The target was a copper-binding protein from Gammaproteobacteria.

Target sequence: MKSPIAAVVALACAASGGALAHGAHGFAFGQPAPAAKARRTVEIDMDEMRFAPDTLAVEDGQTVRFVVRNRGRLLHEFNLGDAALHAAHRQEMLDMLQAGTITGTAIASHGAHDDPNSVLVAPGRTGELVWRFTGPGELEIACNLPGHAEAGMVGRLRID

Starting minibinder sequence: MQKLLKKFMLLLIGIARGDKEAEREAKEKLKEVPDEELARGFKEVYDKVASREMSDEEGYDRLNELYNEFKAR

Modelled complex:
């Protein structure tokens, strides 16, 4: 029963977030997707307060598998969103840190982060996020751990 | 005040990088902390991270711990 932490987290988050989306509304820029549907894989390295690459372009309708490696010492997040989504999520991450469901380095409790547009990756680990993009526009990539985006851990993603 | 904690986390990140401006800003920002015990704890963390006695990940978690202890009072 092999279950890479990144793949399980991404699929579980998508399924859990999908349950809320089943009763609510999806994202203006697309939806989670199975890895089998991705025809493009993009590798993202995270280190202390940076994404590499920090600028991406995808096509409307494209399903992309993001393989996200954390090469730093702190817990980091790869989150796809607009400014409003990121602002709300930064507050959520601060609440989680204060509640102890995450720490500066780890996901400490069950029922932690459950957003389909995001993956949390502990130091030295690799995560996965698979997304089908819809609607041309521009998104922000961010790590919403307290202080991280403010320290420069952001990027841009354009949907053509 | 959660905005205060976020600012102190940002300053910690700068101090861990050796940013002397972040160290100076932290000294000024600590004057805005109304609780003497909290301010003293934050200062201690910053001093230890700046001197490499404490790691940045330990410092990050220690700031959060101190703030939560303050909130619980």
């Amino acid at each position: 029963m092999k279950s890479p932490i990144a793949a399980v987290v991404a699929l579980a988050c998508a399924a859990s977030g999908g349950a809320l989306a089943h009763g609510a509304h999806g994202f203006a820029f697309g939806q989670p997707a199975p890895a089998a549907k991705a025809r493009r894989t993009v590798e993202i390295d995270m280190d202390e307060m940076r994404f590499a690459p920090d600028t991406l372009a995808v096509e409307d309708g494209q399903t992309v598998r993001f393989v996200v490696r954390n090469r730093g010492r702190l817990l980091h997040e790869f989150n796809l969103g607009d400014a409003a989504l990121h602002a709300a999520h930064r507050q959520e991450m601060l609440d989680m840190l204060q509640a102890g469901t995450i720490t500066g380095t780890a996901i400490a409790s069950h029922g932690a982060h459950d957003d389909p547009n995001s993956v949390l990756v502990a130091p030295g680990r690799t995560g996965e996020l698979v997304w089908r993009f819809t609607g041309p526009g521009e998104l922000e990539i961010a790590c919403n751990l307290p202080g991280h985006a403010e320290a420069g851990m952001v990027g841009r993603l354009r949907i053509d | 005040m959660q905005k205060l904690l976020k600012k102190f986390m940002l300053l910690l990140i700068g101090i861990a990088r050796g940013d002397k401006e972040a160290e100076r800003e932290a000294k000024e920002k600590l004057k805005e902390v109304p609780d003497e015990e909290l301010a003293r704890g934050f200062k201690e963390v910053y001093d230890k991270v700046a001197s490499r006695e404490m790691s940045d990940e330990e410092g990050y978690d220690r700031l959060n711990e101190l703030y939560n202890e303050f909130k619980a009072r």

All structures and effects on binding were computed rather than measured.

The first round changed the binder's Asp56 to Lys. This helix 4 aspartate had formed a salt bridge with target Arg73 while lying near the like charge of target Glu48. After the replacement, the predicted affinity was far lower, and the binder could not be placed reliably. Trading attraction to Arg73 for repulsion probably hurt this parent, although the balance between two oppositely charged neighbours may depend on the surrounding interface.

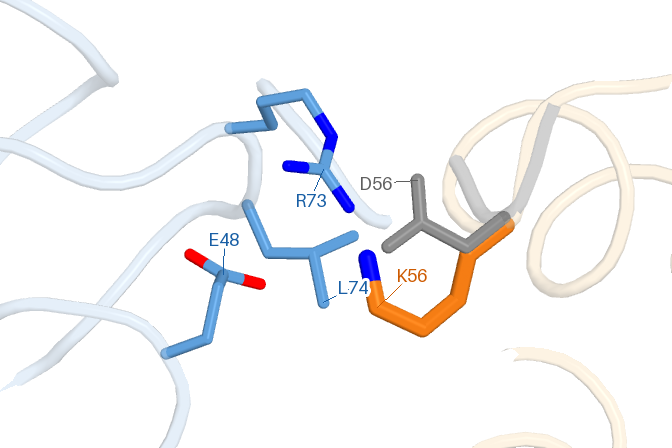
Asp56 to Lys, overlaid on the parent's pose, with the old side chain gray, the new one orange, and target Glu48, Arg73 and Leu74 blue. In every panel, a dashed line is a polar contact in that particular model; the description keeps to bonds found in a majority of the models.

The second round combined Asn68 to Gln with Lys71 to His in helix 4. Asn68 had rested against target Gln98 and hydrogen-bonded to its backbone, whereas Lys71 had only grazed that residue. Upon these replacements, the complex was predicted to form less readily. No dependable arrangement emerged. The longer glutamine may have misplaced the hydrogen bond, but the two effects could not be separated.

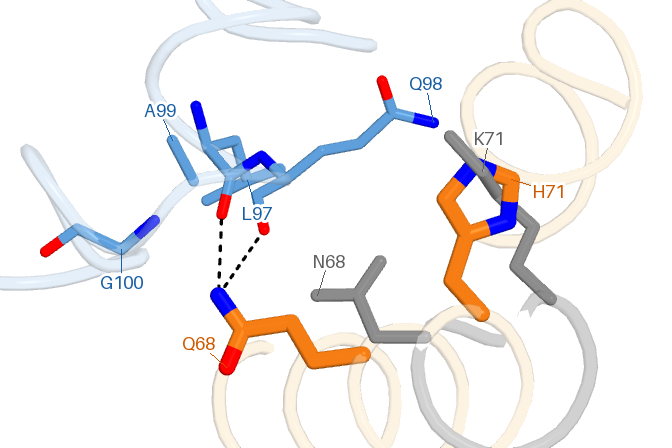
Asn68 to Gln and Lys71 to His, beside target Leu97, Gln98, Ala99 and Gly100.

The third round changed Tyr60 to Asp. From helix 4, the tyrosine had lain against target Leu97, Gly104 and His148 and hydrogen-bonded to the backbone of Pro146. The binder with aspartate was expected to bind less avidly than the parent. Its position was uncertain, but a short, charged side chain presumably could not cover the surface occupied by the ring.

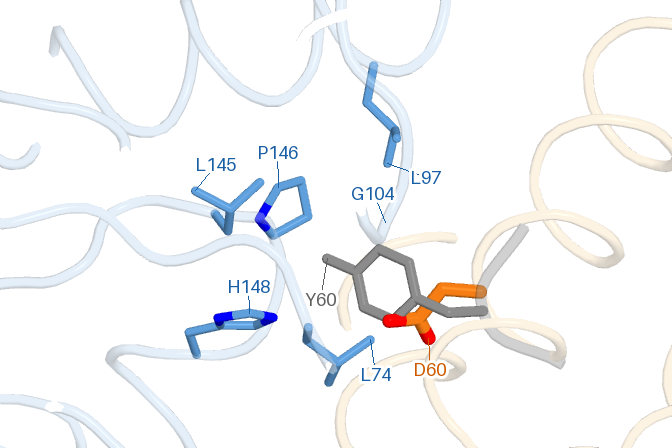
Tyr60 to Asp, overlaid on the parent's pose, among target Leu74, Leu97, Gly104, Pro146 and His148.

In the fourth round, the replacement was Asp61 to Ala, at a helix 4 residue that had hydrogen-bonded to the backbone of target Gly104. Carrying alanine, the binder was predicted to attach far less firmly. No trustworthy structure resulted. A methyl group cannot accept a hydrogen bond, so the aspartate had probably served as an anchor on this target loop.

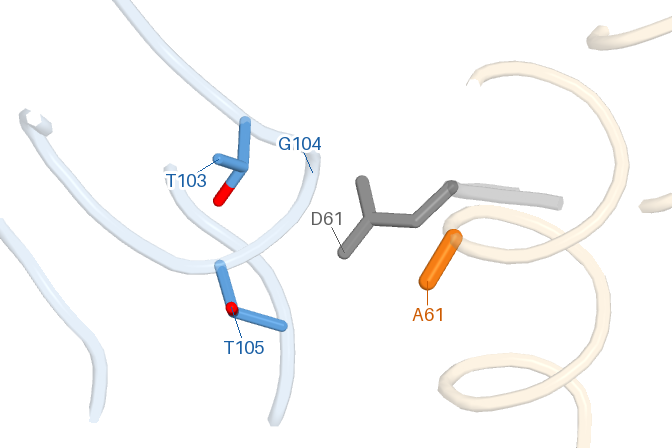
Asp61 to Ala, opposite target Thr103, Gly104 and Thr105.

The fifth round paired Gln2 to Leu in helix 1 with Asn64 to Glu in helix 4. Gln2 had hydrogen-bonded to target Gln91, Asp95 and Gln98 and touched Leu94, while Asn64 had contacted target Leu97 and bonded to its backbone. After both replacements, the computed affinity was much lower, and the binding geometry was unresolved. Neither leucine nor charged glutamate can donate a side-chain hydrogen bond as an amide does, so either could have been responsible.

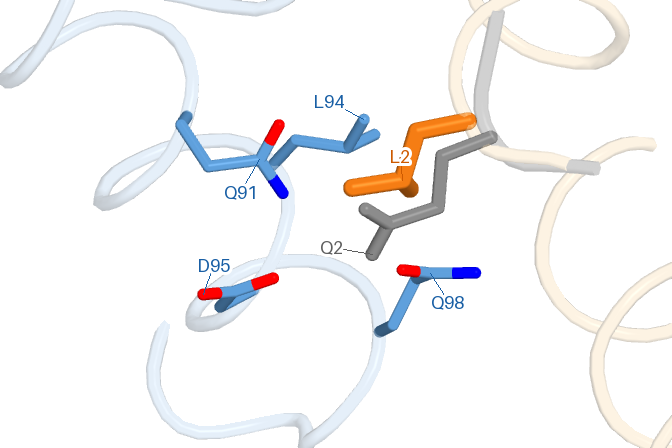
Gln2 to Leu, overlaid on the parent's pose, near target Gln91, Leu94, Asp95 and Gln98.

The sixth round changed Lys71 to Tyr near the end of helix 4, where the lysine had made only glancing contact with target Gln98. Upon this replacement, the modelled complex formed less readily and had no well-defined orientation. The lysine's marginal contact did not explain the loss.

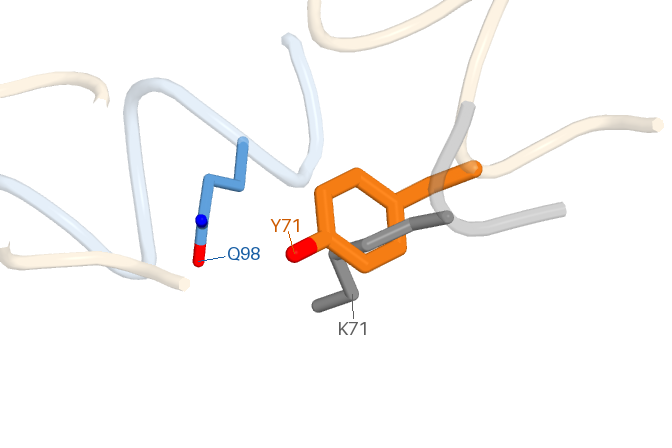
Lys71 to Tyr, next to target Gln98.

The seventh round changed Tyr67 to Leu, one turn earlier, where the ring had leaned on target Gln98. The binder with leucine was expected to bind far less avidly than the parent, still the starting design. Its contacts could not be assigned with confidence. A broad, flat ring may have covered the glutamine in a way that the shorter, branched leucine could not.

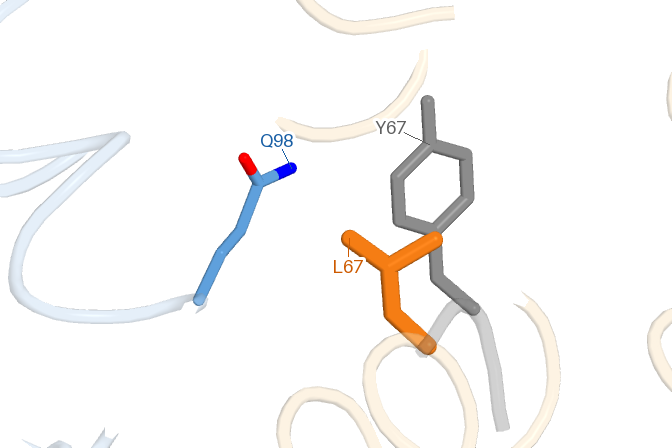
Tyr67 to Leu, facing target Gln98.

The eighth round changed Lys6 to Val in helix 1, where the lysine had formed a salt bridge with target Glu150. Carrying valine, the binder was predicted to attach far more firmly, and it became the parent. Val6 settled against target Leu94, while binder Gln2 lost its close fit against Gln98. Exposed salt bridges often contribute little because water competes for both charges, and covering the leucine with a compact nonpolar group was probably worth more.

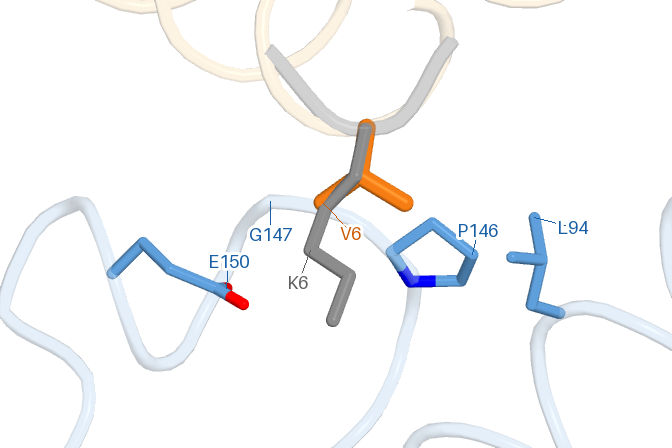
Lys6 to Val, with target Leu94, Pro146, Gly147 and Glu150.

The ninth round changed Val6 to Asn, at the residue that now touched target Leu94. After this replacement, the predicted affinity was lower, so valine stayed. Asn6 met target Pro146 and hydrogen-bonded to Glu150 and the Gly147 backbone, while binder Leu5 reached Leu94 and binder Ile13 reached His148. The added bonds apparently did not repay the cost of stripping water from an amide. Like lysine, asparagine engaged Glu150 yet seemed less suited here than a nonpolar side chain.

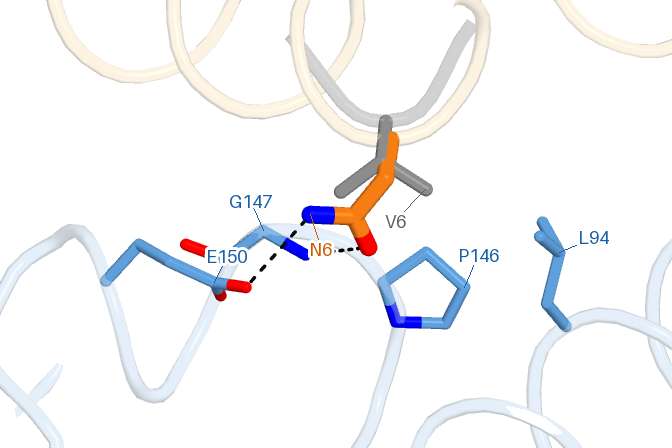
Val6 to Asn, with target Leu94, Pro146, Gly147 and Glu150.

The tenth round changed Ile13 to Phe in helix 1. The isoleucine had contacted target Met49, Gly147 and Ala151. Upon this replacement, the complex was predicted to form more readily, and the variant became the parent. Phe13 kept Met49 but exchanged the other partners for Leu74 and His148, suggesting that the larger ring bridged these side chains better. Elsewhere, binder Gln2, Met9 and Glu57 gained contact with target Gln98, Leu97 and Leu74, respectively, and binder Arg17 parted from Met49.

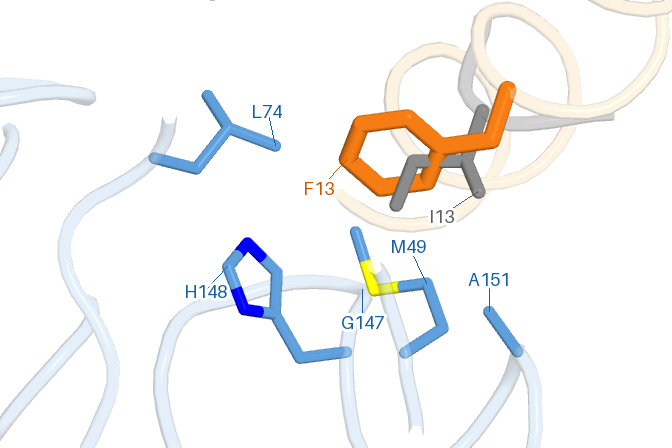
Ile13 to Phe, among target Met49, Leu74, Gly147, His148 and Ala151.

The eleventh round joined Leu10 to Ala in helix 1 with Ser55 to Pro in the loop before helix 4. Leu10 had touched target Glu150 and Ala151, and Ser55 had made no lasting target contact. The binder with both replacements was expected to bind more avidly than the parent, and both were carried forward.

Ala10 kept the leucine's partners and added Gly147, while Pro55 stayed clear of the target. Binder Val6 gained Glu150 and Phe13 gained Ala151, although Gln2 lost its bond to Gln91, and Gln2 and Leu5 no longer pressed against Gln98. Alanine may have let helix 1 sit closer, or proline may have stiffened the loop, but neither was tested alone.

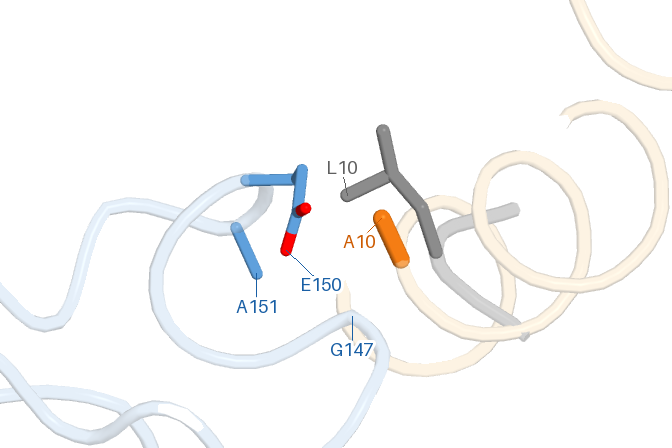
Leu10 to Ala, beside target Gly147, Glu150 and Ala151.

The twelfth round combined Leu5 to Phe with Asp56 to Lys. Leu5, in helix 1, had only brushed target Leu94 and Gln98, and Asp56 still paired with target Arg73 near Glu48. Carrying both replacements, the binder was predicted to attach more firmly, and it became the parent.

Phe5 lay against Leu94, and Lys56 formed a salt bridge with Glu48. Binder Gln2 shifted a hydrogen bond from Gln98 to Gln91, Lys71 bonded to Gln98, and Tyr60 reached Leu74, while Met9 left Leu97 and Phe13 left Ala151. The same lysine had fared very poorly in the first round. The intervening replacements may have let it pair with Glu48, or Phe5 may have outweighed a continuing cost.

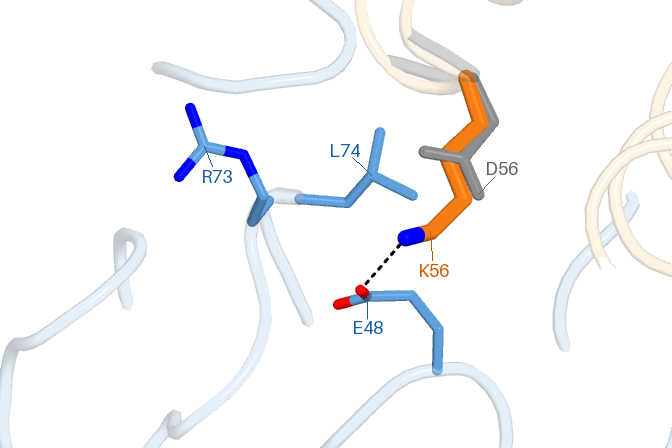
Asp56 to Lys, near target Glu48, Arg73 and Leu74.

The thirteenth round changed Tyr60 to Leu and Asp61 to Asn. Tyr60 had spanned target Leu74, Leu97, Gly104, Pro146 and His148 and bonded to the Pro146 backbone, and Asp61 had bonded to the Gly104 backbone. After these replacements, the computed affinity was far lower. Leu60 retained only Gly104, and Asn61 scarcely reached Thr103 and Gly104. Binder Asn68 also lost its backbone bond, although Met9 and Phe13 gained contacts. Losing the ring and the carboxylate probably both mattered, as the earlier single replacements suggested.

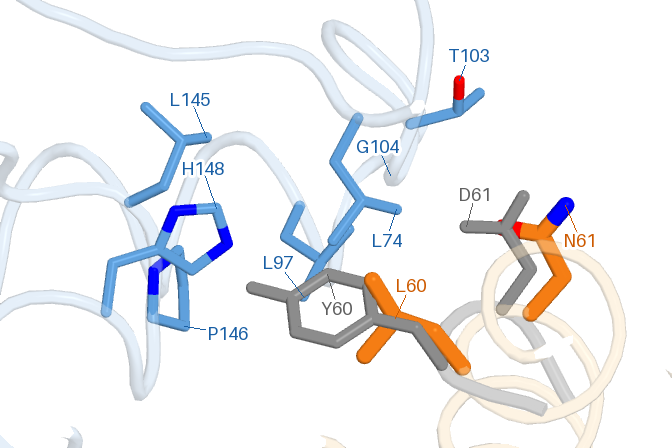
Tyr60 to Leu and Asp61 to Asn, with target Leu74, Leu97, Thr103, Gly104, Pro146 and His148.

The fourteenth round paired Phe13 to Tyr with Lys56 to His. Phe13 had contacted target Met49, Leu74 and His148, and Lys56 had paired with target Glu48. Upon these replacements, the modelled complex formed about as readily, and the parent was retained. Tyr13 touched Glu48 and Met49, His56 hydrogen-bonded to Glu48 and Arg73 and touched Leu74, and binder Tyr60 fitted less closely against Pro146. Gains at one position may have offset losses at the other.

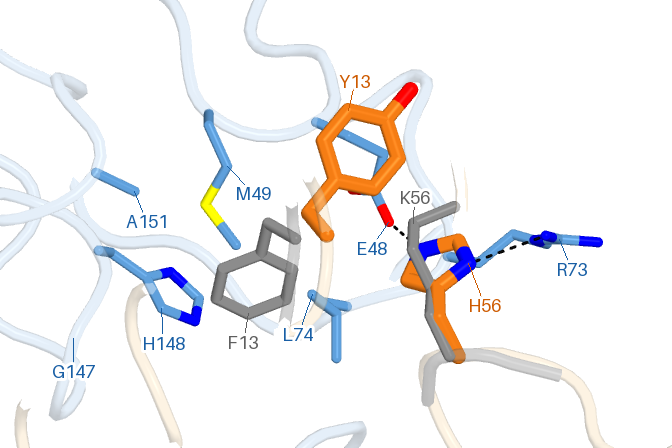
Phe13 to Tyr and Lys56 to His, with target Glu48, Met49, Arg73, Leu74 and His148.

The fifteenth round changed Met9 to Leu in helix 1, where methionine had only skimmed target Leu97, Pro146 and Gly147. The binder with leucine was expected to bind about as avidly as the parent, which was kept. Leu9 rested on Pro146, but binder Tyr60 lost contact with Leu74. Either nonpolar side chain seemed adequate here.

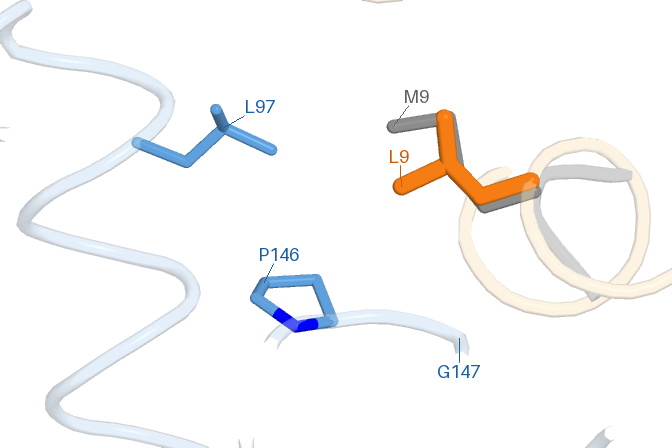
Met9 to Leu, near target Leu97, Pro146 and Gly147.

The sixteenth round changed Tyr46 to Phe in helix 3, at a position without persistent target contact. Carrying phenylalanine, the binder was predicted to attach with roughly equal firmness, and the replacement was not kept. Phe46 also stayed off the target, while target Leu74 touched binder Lys56 instead of Tyr60. A hydroxyl outside the interface probably mattered little.

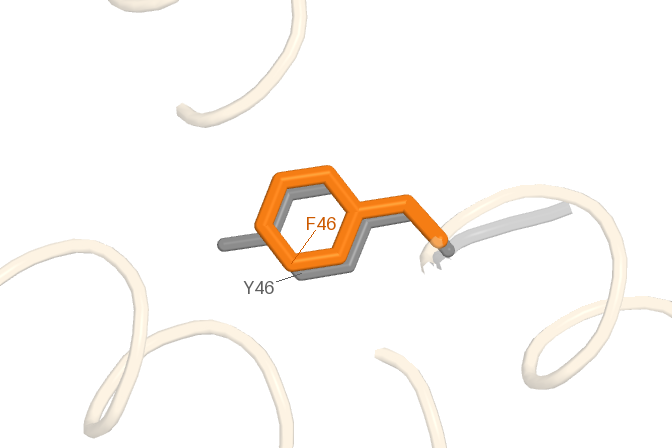
Tyr46 to Phe, with no target residue close enough to be drawn.

The best design overall came from the twelfth round and was predicted to bind far better than the start, with a confidently modelled interface. It carried Leu5 to Phe, Lys6 to Val, Leu10 to Ala, Ile13 to Phe, Ser55 to Pro and Asp56 to Lys.

Final sequence: MQKLFVKFMALLFGIARGDKEAEREAKEKLKEVPDEELARGFKEVYDKVASREMPKEEGYDRLNELYNEFKAR

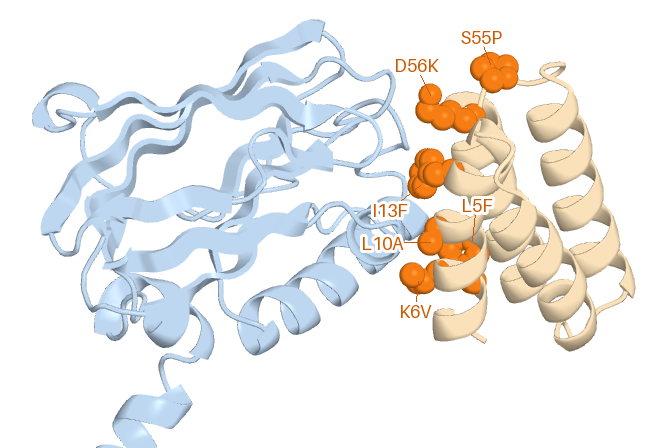
The final complex, with the target pale blue, the binder pale orange, and side chains that differ from the start as orange spheres.

Against this target, the predictions favored a largely nonpolar face on binder helix 1: a compact valine at position 6 against target Leu94, and an aromatic ring at 13 against Met49, Leu74 and His148. Phe5, Ala10 and the loop residue Pro55 were favored only as parts of paired replacements. On helix 4, the predictions favored Tyr60 across the surface around target Pro146, Asp61 at the Gly104 backbone, and Tyr67 and Lys71 beside Gln98. Paired replacements also supported keeping the binder's hydrogen-bonding amides Gln2, Asn64 and Asn68.

The choices predicted to weaken binding were lysine or asparagine at position 6, smaller nonaromatic residues at 60 or 67, loss of the carboxylate at 61, and tyrosine at 71. Position 56, between target Glu48 and Arg73, followed no simple rule of charge and had to be judged within each parent.